Client: The target is holo-[acyl-carrier protein] synthase from Actinophytocola oryzae: MDLMSVSRFAKVAAHKRYRTVVFTAAELAEADTMAEPRYTERLAGRFCAKEAVAKALGRGFGQGLSWRDIEVTSDRWGAPTVALHRGARRVADESGVRSVELSVTHQSDLVVCVATALTEERS

The starting nanobody, numbered sequentially along its chain, is: QVQLQESGGGLVQAGGSLRLSCAASGNTDDIFMSGWYRQAPGKEREFVASINVFDSIDYADSVKGRFTISRDNAKNTVYLQMNSLKPEDTAVYYCAVFVADPDAPYGYPTYWGQGTQVTVSS

Consultant: All structures and outcomes here come from computational predictions, not measurements.

Client: What does S56N do in the binder's CDR2?

Consultant: Predicted binding is about the same. Asparagine keeps the hydrogen bond that serine makes to target E51, so either small polar side chain seems to serve. The starting design remains the running best.

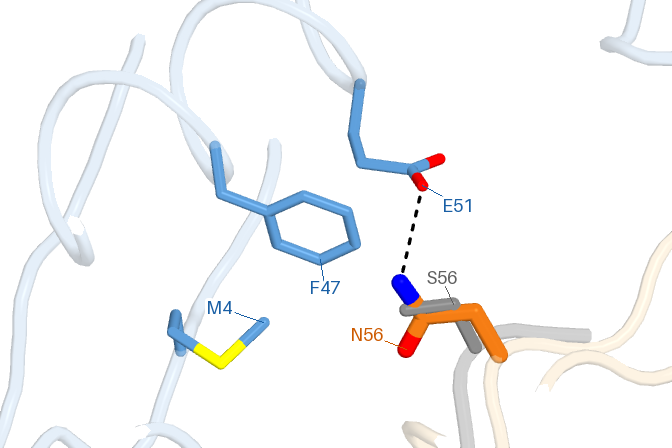
S56N beside target F47 and E51, with the old side chain gray, the new one orange and target residues blue. Here and below, any dashes link polar atoms that lie close in one sampled model; the description keeps to bonds found in a majority of the models.

Client: And S56N+P109K, which adds an edit in CDR3?

Consultant: This design outperforms in silico and becomes the running best. N56 still bonds to target E51, while neither proline nor lysine at 109 holds a steady contact. Elsewhere, binder D30 gains a hydrogen bond to target H15 and binder P102 meets R17, though some contacts with target Y18 and A13 go. Since S56N alone is neutral, P109K probably contributes indirectly, perhaps by reshaping CDR3.

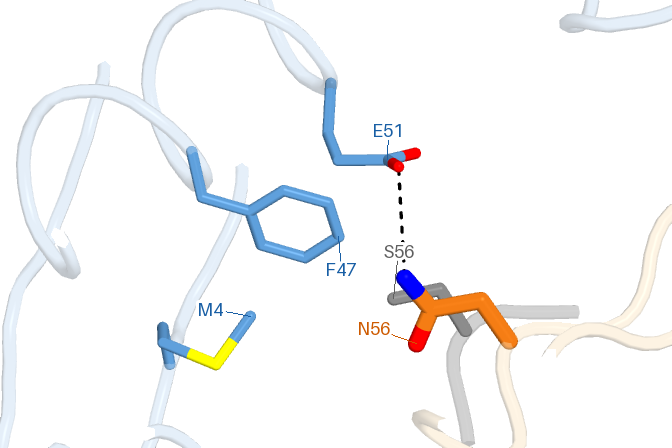
S56N with target M4, F47 and E51.

Client: How about S50I in CDR2?

Consultant: The predicted effect is negative, so S50 stays. Serine only grazes target F61, and the bulkier isoleucine does little more, brushing F61 and G62. Binder M33 also settles against F61, but these contacts do not clearly explain the decline.

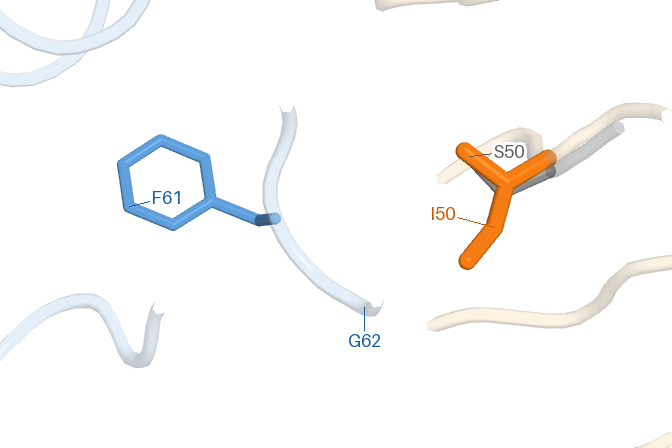
S50I near target F61 and G62.

Client: What happens with N52D, also in CDR2?

Consultant: Predicted binding is much stronger, and N52D joins S56N+P109K in the running best. Asparagine sits at the fringe of target F47, E51 and W67. Aspartate puts a negative charge near E51, normally unfavorable, so its own contacts do not explain the gain. The benefit may be indirect: the backbone of binder D29 now hydrogen-bonds to target H15 and Y18, and binder P102 rests against T20.

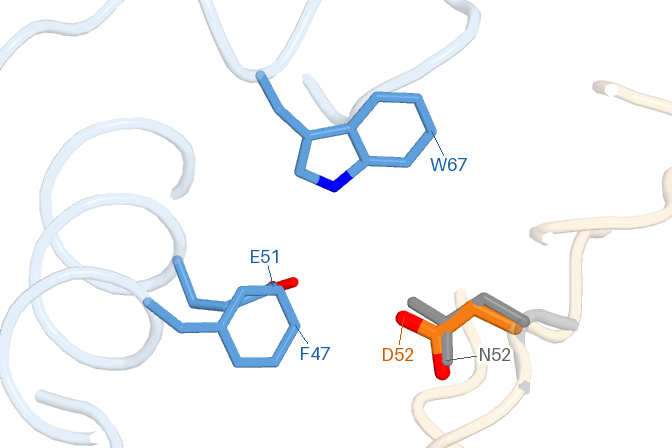
N52D with target F47, E51 and W67.

Client: What about D58S+A100E, in CDR2 and CDR3?

Consultant: It underperforms badly in silico, with no reliable binding pose. In the running best, D58 hydrogen-bonds to target Q63 and A100 lies against target R17. Serine may be too short for that bond, and glutamate may crowd the site despite complementing arginine's charge. The two effects cannot be separated.

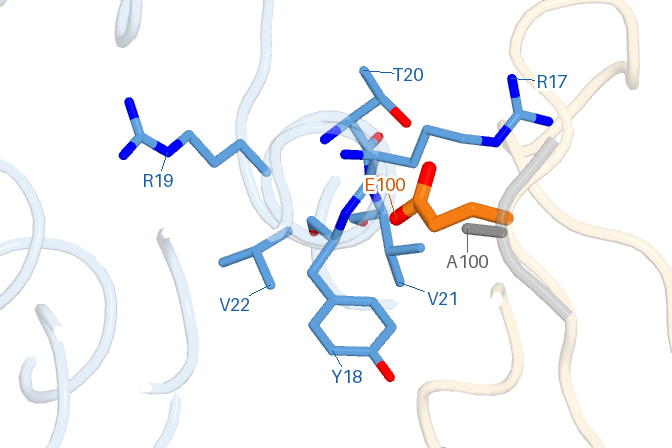
A100E laid onto the earlier design's pose, near target R17, Y18 and T20.

Client: What does I31V do in CDR1?

Consultant: The prediction is essentially unchanged, and I31 is kept. This position bonds to target Y18 through its backbone, which valine does equally well. Binder D29 loses its backbone bonds to target H15 and Y18 at no evident cost, so those alone are unlikely to explain the gain from N52D.

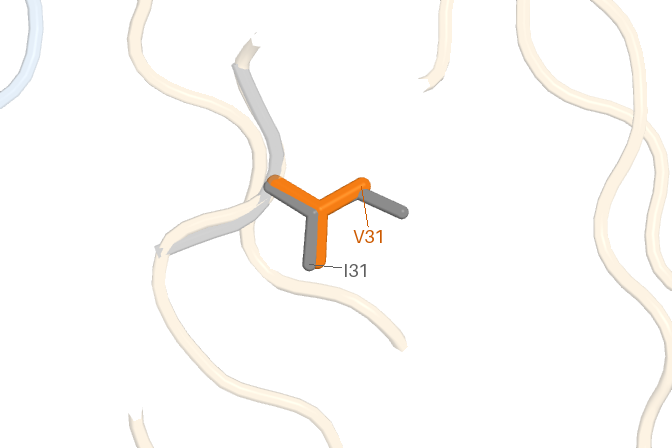
I31V, with no target residue close enough to be drawn.

Client: And Y108D in CDR3?

Consultant: The predicted effect is strongly negative. Tyrosine lies against target V21, S66 and W67 and hydrogen-bonds to S66, whereas aspartate makes no lasting contact. CDR1 also loses its bonds to target H15. A short, charged side chain seems a poor substitute for a ring on this largely nonpolar patch.

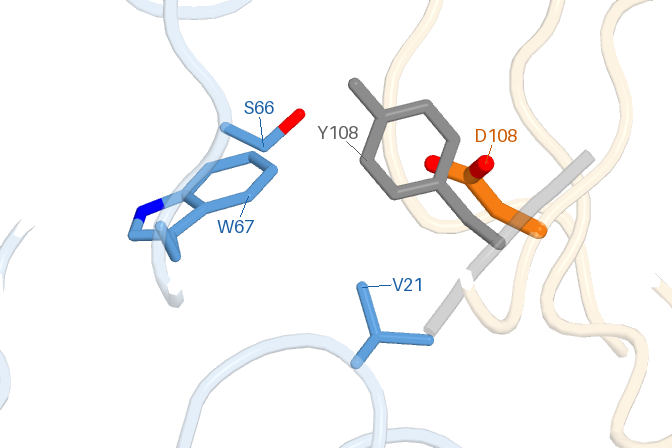
Y108D with target V21, S66 and W67.

Client: What about Y108R at the same position?

Consultant: Predicted binding is much weaker. Arginine reaches the target backbone at F61 and L65 and forms hydrogen bonds there, but gives up tyrosine's contacts with V21, S66 and W67. CDR1 loses bonds to target H15 and Y18. Length and new polar contacts apparently cannot replace the aromatic packing.

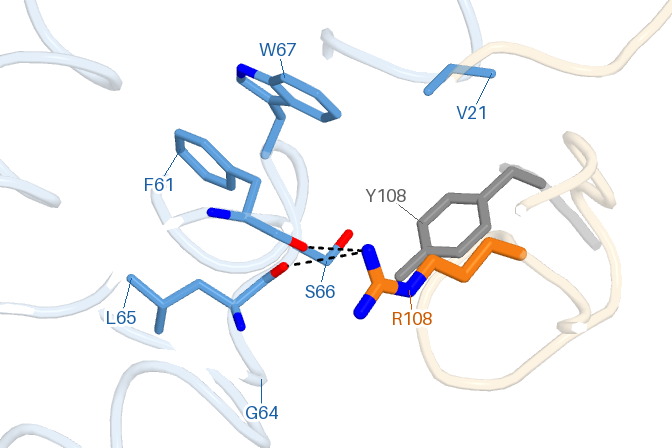
Y108R with target V21, F61, L65, S66 and W67.

Client: How does the neighboring edit G107R fare?

Consultant: It falls far behind the running best in silico, and the model cannot place the binder with confidence. Glycine only skims target T20, V21 and R68. A large side chain may not fit there, or the loop may need glycine's flexibility. Repulsion from R68 could add to the problem.

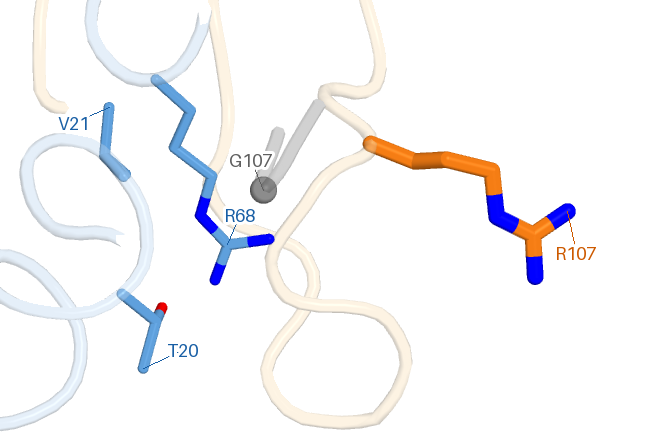
G107R laid onto the earlier design's pose, near target T20, V21 and R68.

Client: What is the effect of F54Y in CDR2?

Consultant: It is sharply negative in the prediction, leaving no trustworthy pose. The binder's phenylalanine nestles among target F9, V12 and F47, while its backbone bonds to R8. Tyrosine adds only a hydroxyl, which suggests this hydrophobic pocket lacks either room or a partner for a polar group.

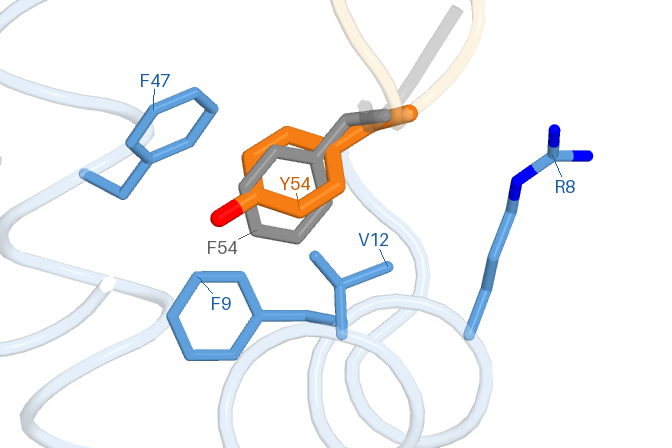
F54Y with target R8, F9, V12 and F47.

Client: And M33Y in CDR1?

Consultant: This design underperforms by a wide margin in silico. Methionine rests on target W67. Tyrosine keeps that contact and adds both packing and a backbone hydrogen bond with target F61. However, binder D29 loses its bond to H15 and binder P102 leaves T20. The rigid ring may shift the binder, though the contacts do not settle the cause.

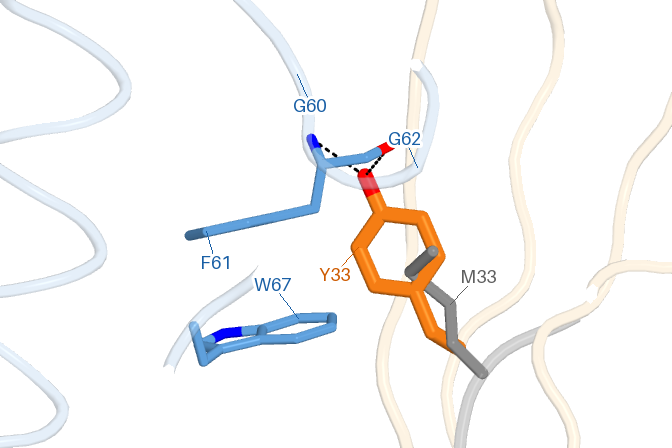
M33Y with target G60, F61, G62 and W67.

Client: What about F32Y+Y108S, in CDR1 and CDR3?

Consultant: Predicted binding drops steeply. Binder F32 fits against target Y18, V21, V22 and W67, and tyrosine keeps all of these but V22. Serine at 108 loses the old ring's contacts altogether. Binder M33, D58 and F98 also part from target W67, Q63 and G62, respectively. This design alone cannot apportion the loss between the edits.

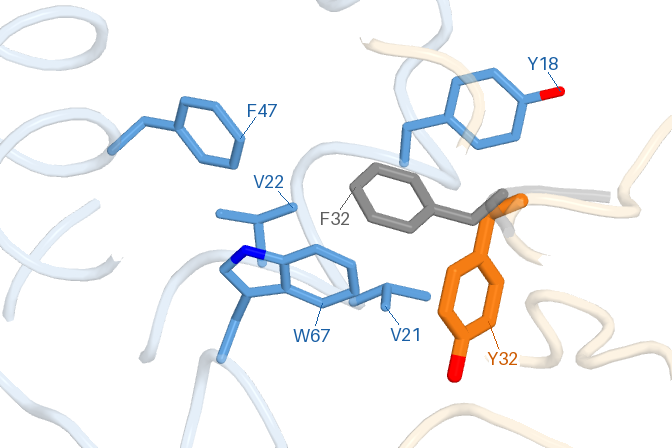
F32Y with target Y18, V21, V22 and W67.

Client: How does P102E in CDR3 compare?

Consultant: It is roughly level in silico, so P102 stays. Proline touches target R17 and T20. Glutamate keeps only T20 and forms no salt bridge with the arginine. The position seems tolerant, and an opposite charge nearby does not guarantee pairing.

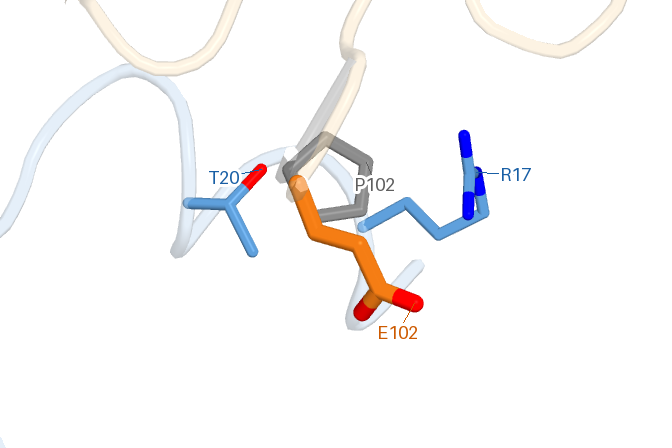
P102E with target R17 and T20.

Client: And F32L in CDR1?

Consultant: The predicted effect is large and negative. Leucine still meets target Y18, V21 and W67 but misses V22, and binder D29 and D30 lose their bonds to target H15. Hydrophobicity alone seems insufficient: phenylalanine's shape probably fits this cluster better.

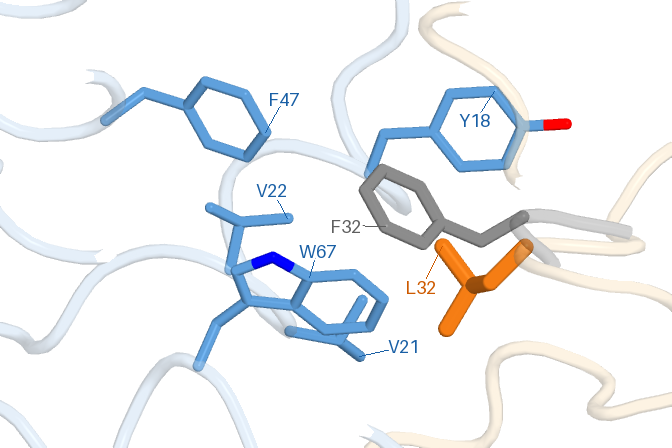
F32L with target Y18, V21, V22 and W67.

Client: What does P105F+G107L do in CDR3?

Consultant: Predicted binding is far weaker, and no dependable pose emerges. P105 only grazes target R68, and G107 lies just off T20, V21 and R68. Both edits add bulk and replace residues that shape loops, so neither can be singled out. Still, the result agrees with G107R in suggesting that 107 needs to stay small or flexible.

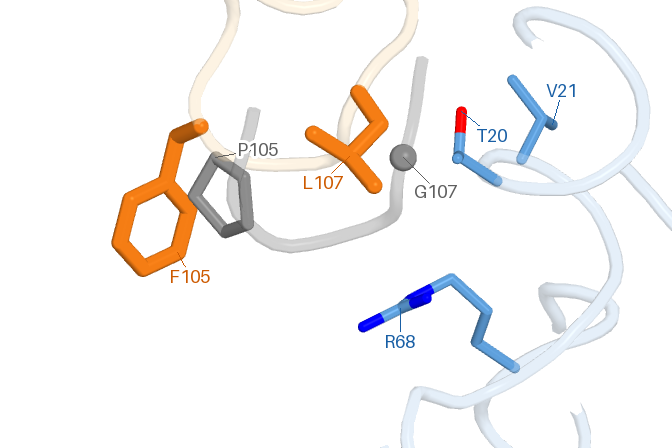
P105F+G107L, with target T20, V21 and R68.

Client: What about Y108S alone?

Consultant: It underperforms heavily in silico. Serine retains a hydroxyl but none of tyrosine's contacts with target V21, S66 and W67, and binder F32 slips off V22. This edit is thus enough to cause a large decline, which leaves the effect of F32Y unresolved.

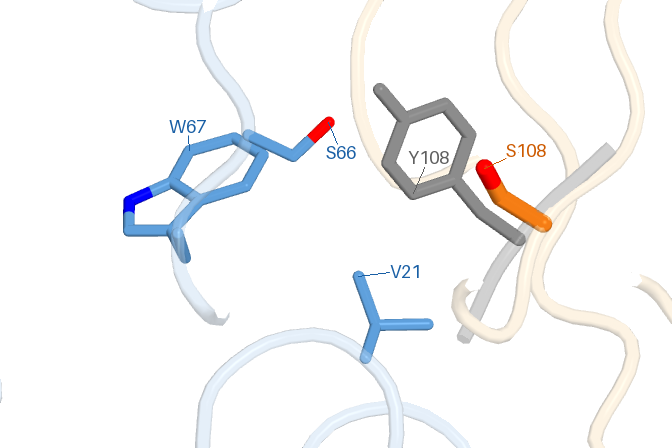
Y108S with target V21, S66 and W67.

Client: Which design is best overall?

Consultant: N52D+S56N+P109K, with a confidently modelled interface and much stronger predicted binding than the start: QVQLQESGGGLVQAGGSLRLSCAASGNTDDIFMSGWYRQAPGKEREFVASIDVFDNIDYADSVKGRFTISRDNAKNTVYLQMNSLKPEDTAVYYCAVFVADPDAPYGYKTYWGQGTQVTVSS

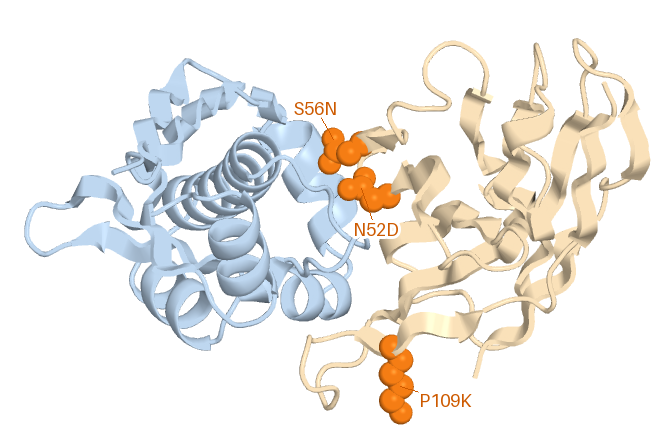
The final complex, with the target pale blue, the binder pale orange and side chains that differ from the start as orange spheres.

Client: So what does this target want from a binder?

Consultant: The predictions favor well-fitted aromatic rings on its hydrophobic patches. Binder F54 sits among target F9, V12 and F47, binder F32 against Y18, V21, V22 and W67, and binder Y108 against V21, S66 and W67. Methionine suits binder position 33, also on W67, and glycine suits 107.

Around that core, binder D30 forms a salt bridge with target R17, the CDR1 backbone bonds to H15 and Y18, and binder D58 bonds to Q63. The predictions also favor aspartate at binder 52 and lysine at 109 alongside N56, for reasons direct contacts leave unclear. Binder positions 31, 56 and 102 tolerate the substitutions tried.

They disfavor a hydroxyl on the ring at binder 54, leucine at 32, replacing the ring at 108, and extra bulk at 33, 50 or 107. New contacts with target F61 repeatedly accompany weaker predicted binding, so preserving the existing fit looks more useful than reaching for them.